# Nanobody recognition of a DUF433 domain-containing protein

The target is a DUF433 domain-containing protein from Cyanophyceae.

Target sequence: MAWSLPQLRDSVLGDRPVITGTRVSVQRVAAWYKMGLNAEAIVERMGNLNLAQVYAALTYYHANRAEIEGYLSN

Starting nanobody, numbered sequentially along the chain: EVQLVESGGGLVQPGGSLRLSCAASDYISSFHAMGWYRQAPGKGREFVAAIKSNGNTHYADSVKGRFTISRDNSKNTVYLQMNSLRAEDTAVYYCAAIRGRRVITFYWGQGTQVTVSS

Backbone model:
Amino acid sequence: MAWSLPQLRDSVLGDRPVITGTRVSVQRVAAWYKMGLNAEAIVERMGNLNLAQVYAALTYYHANRAEIEGYLSN
Amino acid sequence: EVQLVESGGGLVQPGGSLRLSCAASDYISSFHAMGWYRQAPGKGREFVAAIKSNGNTHYADSVKGRFTISRDNSKNTVYLQMNSLRAEDTAVYYCAAIRGRRVITFYWGQGTQVTVSS
């Protein structure tokens, strides 16, 4: 069974970027995006984020691709 | 309160060029990154380009080689130079910015219309 990438990272490192007002990490949103979901689909999937919060995470991802991809590969 | 105001949109022929501007009400050096999204009729907003405070740039594959993002700290403005415009570039273009590294705050403007039509 595959484990969630945020669960592997969130409990240990604490310094990873999160969306303001949530406990949702940028890397968790980026993982869905890389699977092919657009921002609207991510909002529907996660249920507790609005579009602005998703775009915040995606903007960080696009501007810091190597950083976030590093978290996802570990 | 942070305000982002886009300008420079308009009607242009295929193959033409436009330069969009995004003026910020705060020092743009204080943002982690700024960039552009666009929303075509009936679609969601899609990433176009971003520039980090250190000058690094990132582009969507659909615009690489045609669009250039840049910034001018003295004018508190980010630019999107759009060349070789195509009908599929027709959209409302939104300036966006993020602040912070551990806790991310997001800002965006009201948009400027770009229409590519013969």

All structures and binding outcomes described here are computed predictions, not measurements.

## Round 1

The mutations p.Ile104Met/p.Thr105Asn alter the binder's CDR3. Ile104 packs against target Pro17 and Tyr60 and forms backbone hydrogen bonds with target Val18 and Thr20, while Thr105 only grazes Thr20. For this variant, predicted affinity improves, and it becomes the current lead.

Met104 keeps Tyr60 and a bond to Thr20, gives up Pro17 and Val18, and reaches target Val26. Asn105 remains peripheral. Binder Ile98 gains target Ala56, and binder Arg101 bonds to the backbone of target Asp15. The loop may settle more favorably, but neither mutation can be credited alone.

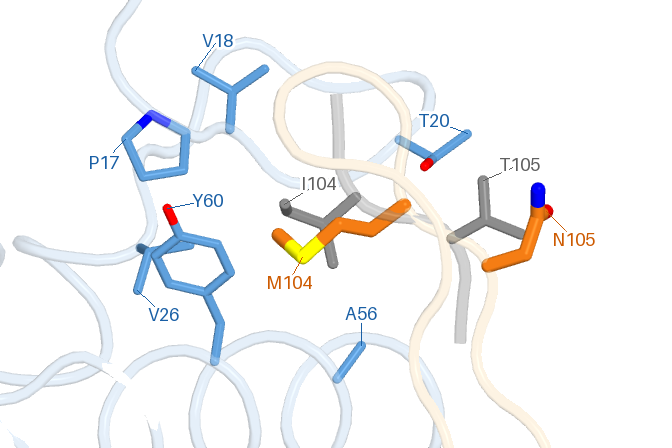
Close-up of p.Ile104Met/p.Thr105Asn, with old side chains gray, new ones orange and target residues, including Pro17, Thr20, Val26 and Tyr60, blue. Only one of the repeated predictions is pictured each time, with dashes for its possible hydrogen bonds; the text counts only contacts that most of the models share.

## Round 2

The mutation p.Ile98Val shortens a CDR3 side chain that lies against target Ala56, Thr59 and Tyr60. Relative to the current lead, predicted binding deteriorates, and the mutation is dropped.

Val98 retains only Thr59. Valine has one carbon fewer than isoleucine and probably cannot span this stretch of target helix.

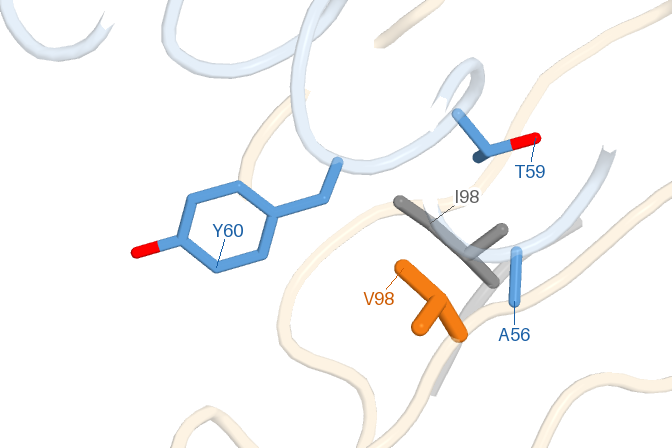
Close-up of p.Ile98Val with target Ala56, Thr59 and Tyr60.

## Round 3

In CDR3, p.Phe106Tyr adds a hydroxyl to a ring that rests on target Tyr55 and Ala56. The variant is predicted to be far less able to bind, so Phe106 stays.

No reliable pose emerges. The hydroxyl may lack room or a hydrogen-bonding partner, making it costly to bury against the helix.

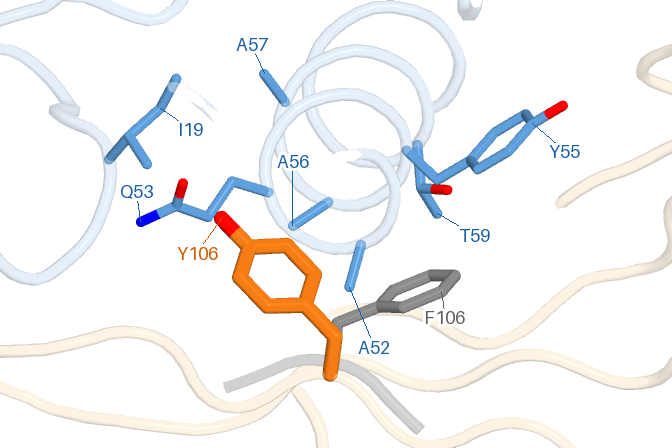
Close-up of p.Phe106Tyr laid onto the earlier design's pose, with target residues including Ala52, Tyr55, Ala56 and Thr59.

## Round 4

The pair p.His32Ala/p.Phe106Ser removes two binder rings. His32, in CDR1, packs against target Tyr60 and hydrogen-bonds to target Asn64, while Phe106 covers target Tyr55 and Ala56. The modelled association is much weaker than in the current lead, and both mutations are discarded.

The binder cannot be placed with confidence. Small side chains presumably leave both patches uncovered, although this round cannot separate their effects.

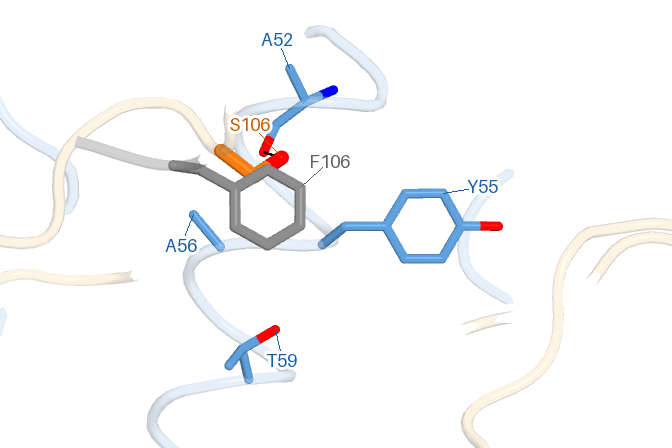
Close-up of p.Phe106Ser with target Ala52, Tyr55, Ala56 and Thr59.

## Round 5

With p.Arg101Met/p.Arg102Val, CDR3 gives up two positive charges. Arg101 forms a salt bridge with target Glu67, packs against target Pro17 and Tyr60, and hydrogen-bonds to Tyr60, Tyr71 and the Asp15 backbone. Arg102 leans on target Asp15. The pair is a predicted loss for binding and is not kept.

The pose shifts, leaving Met101 just brushing target Trp3 and the Val102 backbone bonded to target Thr20. Neither side chain can replace arginine's polar interactions, a plausible cost beside acidic target residues.

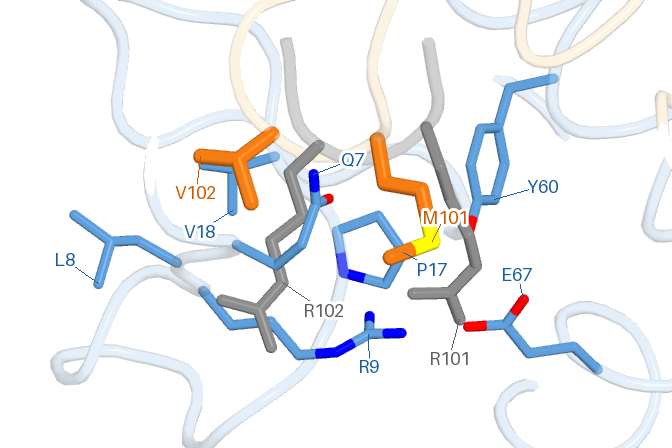
Close-up of p.Arg101Met/p.Arg102Val with target residues including Leu8, Pro17, Tyr60 and Glu67.

## Round 6

The mutation p.Ala33Asp places a carboxylate in CDR1, where alanine makes only glancing contact with target Ala63. For this variant, computed affinity declines sharply, and Ala33 is retained.

No dependable pose is found. A residue with little contact can still occupy a confined space, and aspartate may crowd this one or bury an unpaired charge.

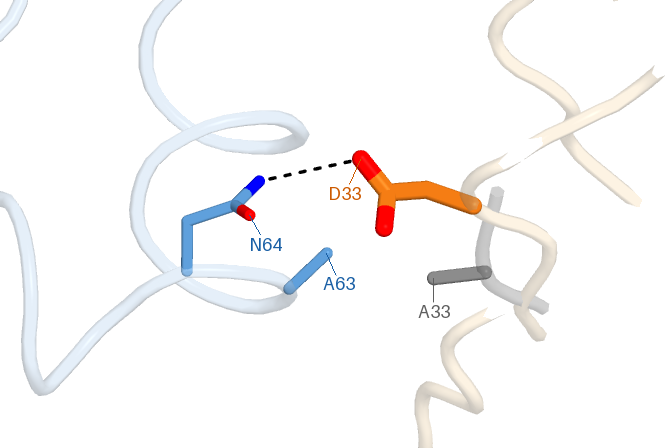
Close-up of p.Ala33Asp with target Ala63 and Asn64.

## Round 7

The pair p.Ala50Leu/p.Arg101Tyr spans two binder loops. Ala50, in CDR2, touches target Ala63, and Arg101 holds its polar network with target Asp15, Tyr60, Glu67 and Tyr71. Against the current lead, predicted binding deteriorates, and neither mutation is adopted.

In a shifted pose, Leu50 packs against target His62 and Ala63, but Tyr101 finds no lasting partner. Binder Lys52 also loses target Asn64. The extra packing apparently fails to offset the lost polar contacts, though either mutation could cause the shift.

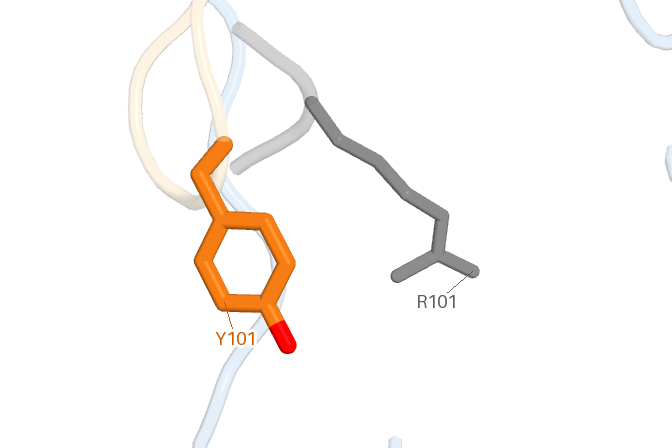
Close-up of p.Arg101Tyr with the old binder laid onto the new pose, where no target residue is close enough to be drawn.

## Round 8

In p.Ile98Val/p.Phe106Ile, both CDR3 positions stay hydrophobic but shrink. Ile98 contacts target Ala56, Thr59 and Tyr60, and Phe106 contacts target Tyr55 and Ala56. The variant is expected to be less able to bind and is set aside.

Val98 again keeps only Thr59, while Ile106 packs against target Ala52, Tyr55 and Ala56. Valine alone already lowers predicted binding, so the loss need not come from Ile106. The surviving pose suggests that position 106 can accommodate a nonpolar side chain without a ring.

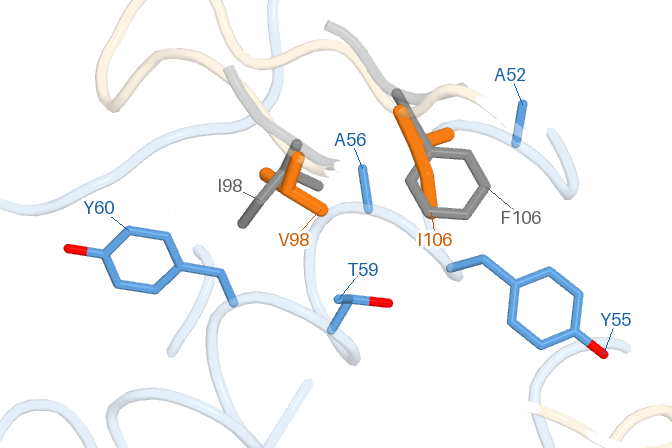
Close-up of p.Ile98Val/p.Phe106Ile with target Ala52, Tyr55, Ala56, Thr59 and Tyr60.

## Round 9

The CDR2 mutation p.Lys52His replaces a lysine that packs against target Ala63 and Asn64 and hydrogen-bonds to Asn64. The modelled association is about as strong as in the current lead, which stays in place.

His52 preserves the hydrogen bond but not the packing, and binder His58 trades target Ala63 for target Arg65. A polar partner for Asn64 may matter more here than a full positive charge.

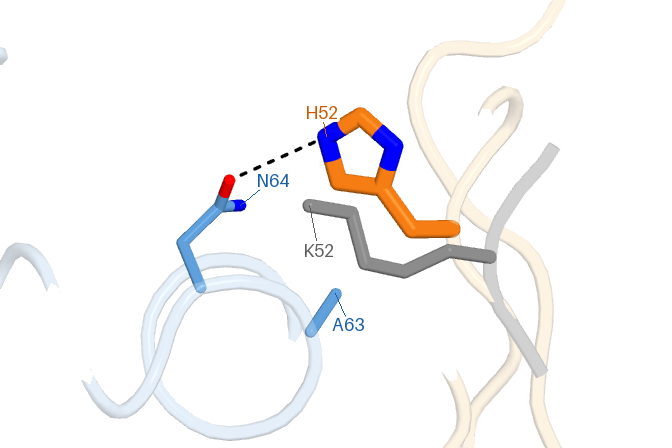
Close-up of p.Lys52His with target Ala63 and Asn64.

## Round 10

The pair p.Asn105His/p.Phe106Tyr changes neighbors in CDR3. Asn105 scarcely meets target Thr20, whereas Phe106 sits on target Tyr55 and Ala56. Together they are a large predicted loss for binding and are discarded.

The pose is unresolved. Tyr106 does as much on its own, so His105 offers no evident rescue, and its individual effect is unknown.

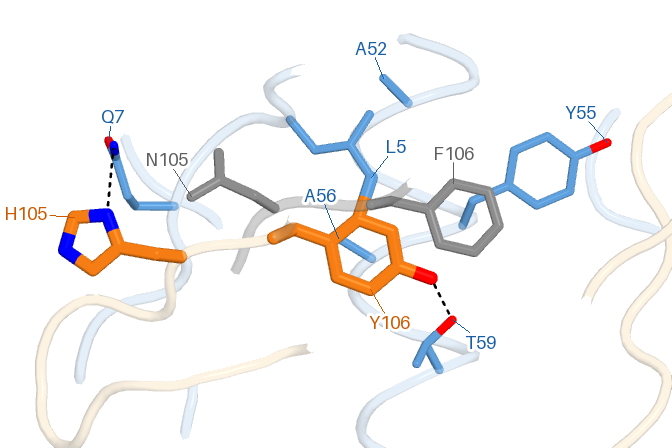
Close-up of p.Asn105His/p.Phe106Tyr with target residues including Leu5, Gln7, Tyr55 and Ala56.

## Round 11

The mutation p.Met104Ser trims a CDR3 residue that packs against target Val26 and Tyr60 and bonds through its backbone to target Thr20. For this variant, predicted affinity holds roughly steady, and the current lead keeps Met104.

Ser104 touches Thr20, while binder Val103 gains packing against target Ala56 and Tyr60 and a backbone bond with target Val18. The neighbor seems to take over the hydrophobic role, suggesting that this part of the loop can rearrange to compensate.

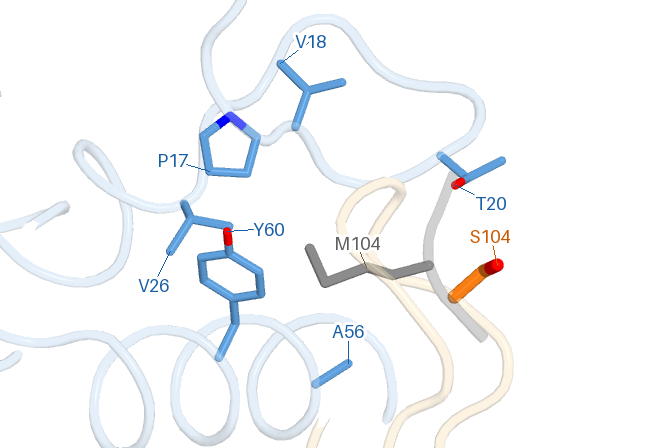
Close-up of p.Met104Ser with target residues including Val18, Thr20, Val26 and Tyr60.

## Round 12

The pair p.Lys52Val/p.Arg101Tyr replaces two basic binder residues. Lys52 hydrogen-bonds to target Asn64, and Arg101 engages target Asp15, Tyr60, Glu67 and Tyr71. Relative to the current lead, computed binding deteriorates severely, and both mutations are dropped.

No convincing complex results. Valine's side chain cannot hydrogen-bond and tyrosine cannot form a salt bridge, so the binder may lose anchors in two loops at once.

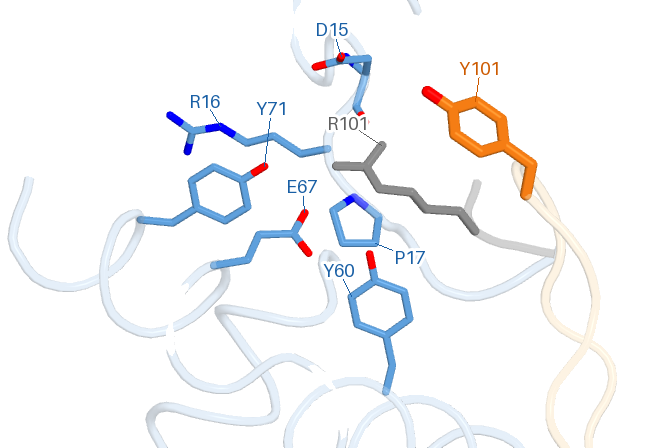
Close-up of p.Arg101Tyr laid onto the earlier design's pose, with target residues including Asp15, Tyr60, Glu67 and Tyr71.

## Round 13

In CDR3, p.Ile98Ser/p.Arg102Phe replaces the isoleucine lying on target Ala56, Thr59 and Tyr60 and the arginine touching target Asp15. The variant is predicted to be much less able to bind and is not carried forward.

Its placement is uncertain. Since even valine appears too short at position 98, small, polar serine is a likely liability, but Phe102 may also contribute.

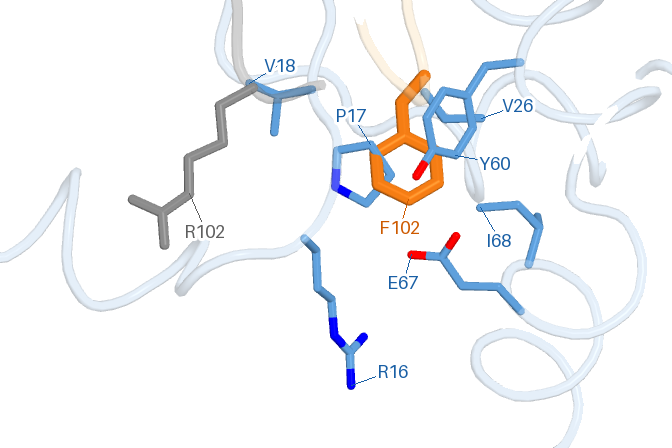
Close-up of p.Arg102Phe laid onto the earlier design's pose, with target residues including Arg16, Pro17, Tyr60 and Glu67.

## Round 14

The pair p.Lys52Tyr/p.Met104Leu alters the CDR2 contact with target Ala63 and Asn64 and the CDR3 contact with target Thr20, Val26 and Tyr60. The predicted association is far weaker than in the current lead, so neither mutation is kept.

There is no trustworthy pose to inspect. Position 104 accepts isoleucine, methionine and serine, which casts some suspicion on the bulky Tyr52, but a poor fit of leucine cannot be excluded.

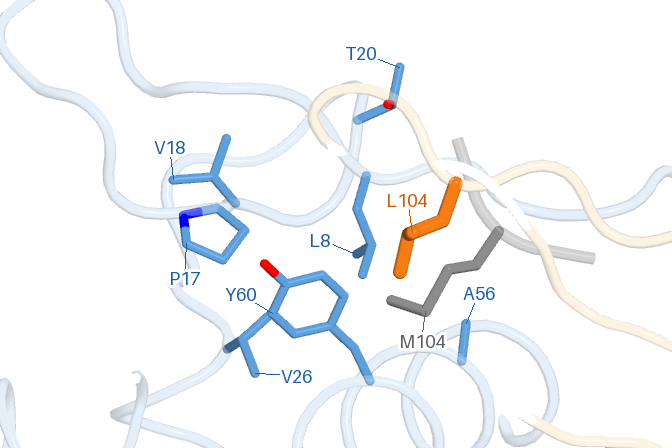
Close-up of p.Met104Leu with target residues including Leu8, Thr20, Val26 and Tyr60.

## Round 15

The pair p.Tyr59Ser/p.Phe106His changes binder Tyr59, a CDR2 residue with no persistent target contact, and binder Phe106, which covers target Tyr55 and Ala56. It is a major predicted loss for binding and is discarded.

The model settles on no clear pose. Histidine keeps a ring but adds polar nitrogens, which probably suit this patch poorly. An indirect effect of Ser59 remains possible.

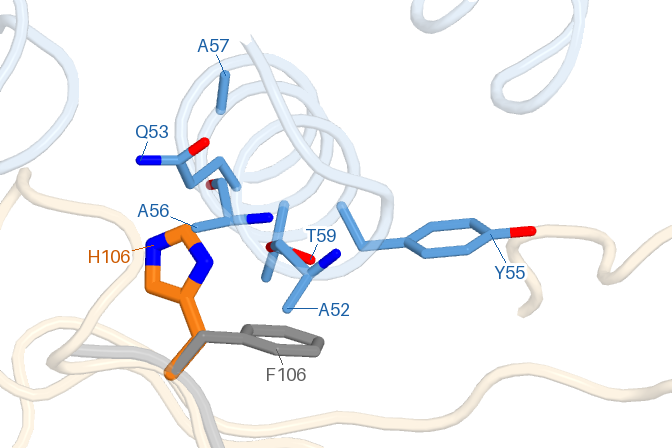
Close-up of p.Phe106His laid onto the earlier design's pose, with target residues including Ala52, Tyr55, Ala56 and Thr59.

## Round 16

Here p.Phe106Ser appears alone, removing the CDR3 ring from target Tyr55 and Ala56. For this variant, predicted affinity declines steeply, and Phe106 stays.

Again no firm pose emerges, so this mutation would suffice to explain round 4. Among the variants tried, only phenylalanine and isoleucine support a defined pose, which points to a need for nonpolar bulk.

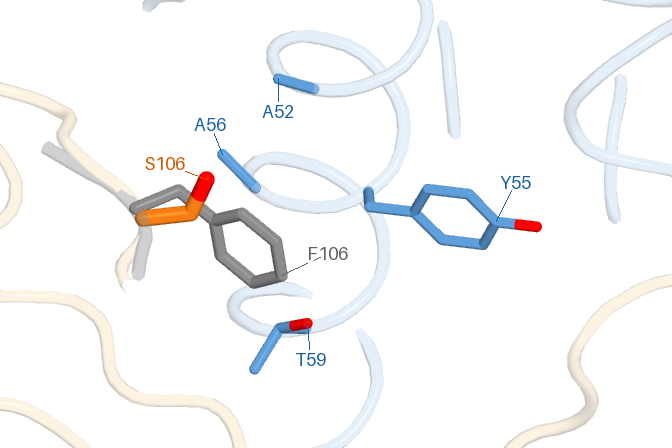
Close-up of p.Phe106Ser laid onto the earlier design's pose, with target Ala52, Tyr55, Ala56 and Thr59.

## Round 17

The pair p.Ala33Asn/p.Asn105Ser changes two lightly engaged binder residues. Ala33 skims target Ala63, and Asn105 skims target Thr20. Compared with the current lead, modelled binding deteriorates greatly, and both mutations are dropped.

No credible pose is obtained. Asparagine resembles aspartate in size but is neutral, so crowding or buried polarity at position 33 could explain this round and round 6 alike. Ser105 is not tested alone.

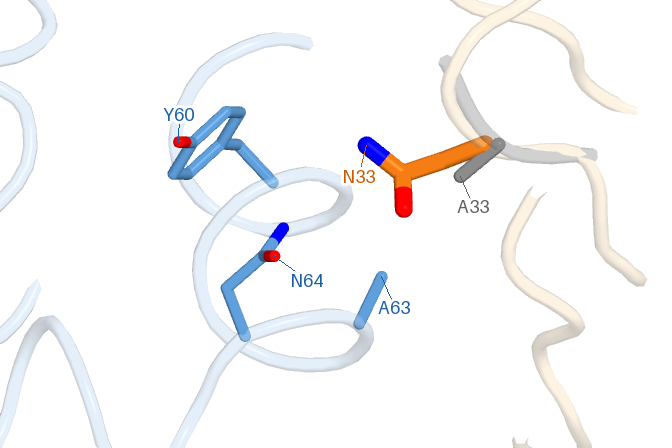
Close-up of p.Ala33Asn laid onto the earlier design's pose, with target Tyr60, Ala63 and Asn64.

## Round 18

The mutation p.Val103Leu lengthens a CDR3 side chain that packs against target Thr20. The variant is predicted to be better able to bind and becomes the current lead.

Leu103 makes only slight contact with Thr20, and binder Arg102 loses its packing against target Asp15. These contacts do not explain the gain.

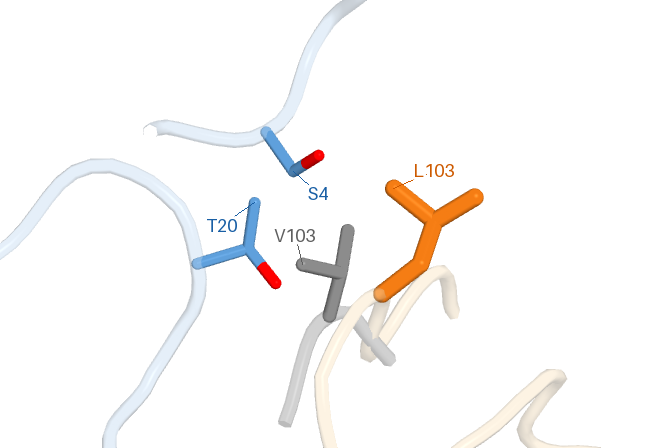
Close-up of p.Val103Leu with target Ser4 and Thr20.

## Round 19

The pair p.Lys52Arg/p.Ile98Leu preserves the chemical class of each binder residue. Lys52 touches target Ala63 and hydrogen-bonds to target Asn64, while Ile98 lies on target Ala56, Thr59 and Tyr60. The predicted association is much stronger than in the current lead, and both mutations are adopted.

The pose shifts. Arg52 keeps the Asn64 bond and adds one to the Ala63 backbone, while Leu98 holds Thr59 and Tyr60 and trades Ala56 for target Leu8. Binder His58 engages target Arg65, and binder Arg101 releases target Asp15. Arginine's additional hydrogen-bond donors and leucine's different branching may both help, but their shares are unknown.

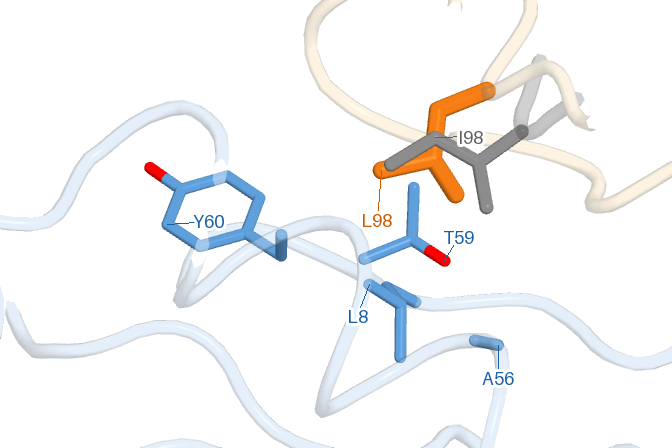
Close-up of p.Ile98Leu with target Leu8, Ala56, Thr59 and Tyr60.

## The resulting design

The best design overall carries p.Lys52Arg/p.Ile98Leu/p.Val103Leu/p.Ile104Met/p.Thr105Asn. It is predicted to bind far better than the starting nanobody, with a confidently modelled interface.

Final sequence: EVQLVESGGGLVQPGGSLRLSCAASDYISSFHAMGWYRQAPGKGREFVAAIRSNGNTHYADSVKGRFTISRDNSKNTVYLQMNSLRAEDTAVYYCAALRGRRLMNFYWGQGTQVTVSS

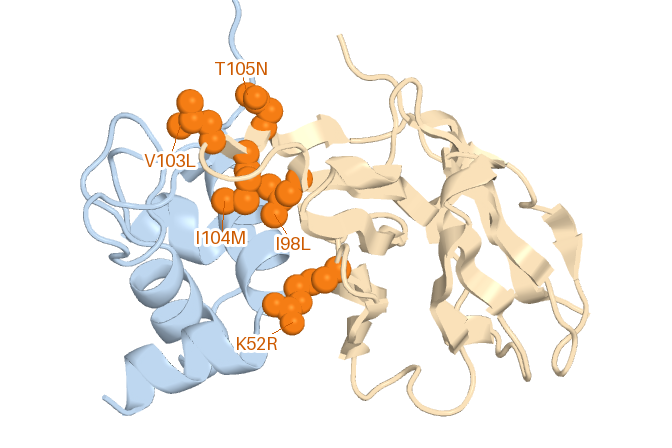
The whole final complex, with the target pale blue, the binder pale orange and side chains that differ from the start shown as orange spheres.

## What the target asks of a binder

The predictions favor nonpolar cover for the helical face formed by target Tyr55, Ala56, Thr59 and Tyr60. Binder Phe106 and Leu98 supply it, supported by framework Tyr37, Arg45 and Trp108 around Tyr55. Phenylalanine is the best-supported choice at 106, and position 98 appears to need the reach of leucine or isoleucine.

Around target His62 to Arg65, the models favor hydrogen-bonding partners. Binder His32 and Arg52 bond to Asn64 and His58 to Arg65, while binder Phe47 and Ala50 pack against His62.

In the final model, CDR3 runs along the target's N-terminal segment. Binder Arg102, Met104 and Phe106 pair their backbones with target Asp10, Leu8 and Pro6, respectively, and binder Leu103 packs against target Gln7 and Arg9. Variants lacking binder Arg101 fare worse in the earlier pose, though always alongside another mutation, and it has no steady contact in the final one.

The predictions argue against polar side chains at binder position 106, even tyrosine, against shortening position 98, and against aspartate, and probably asparagine, in place of Ala33. At position 52, they favor arginine, lysine or histidine, while valine and tyrosine appear only in pairs that lose a defined pose.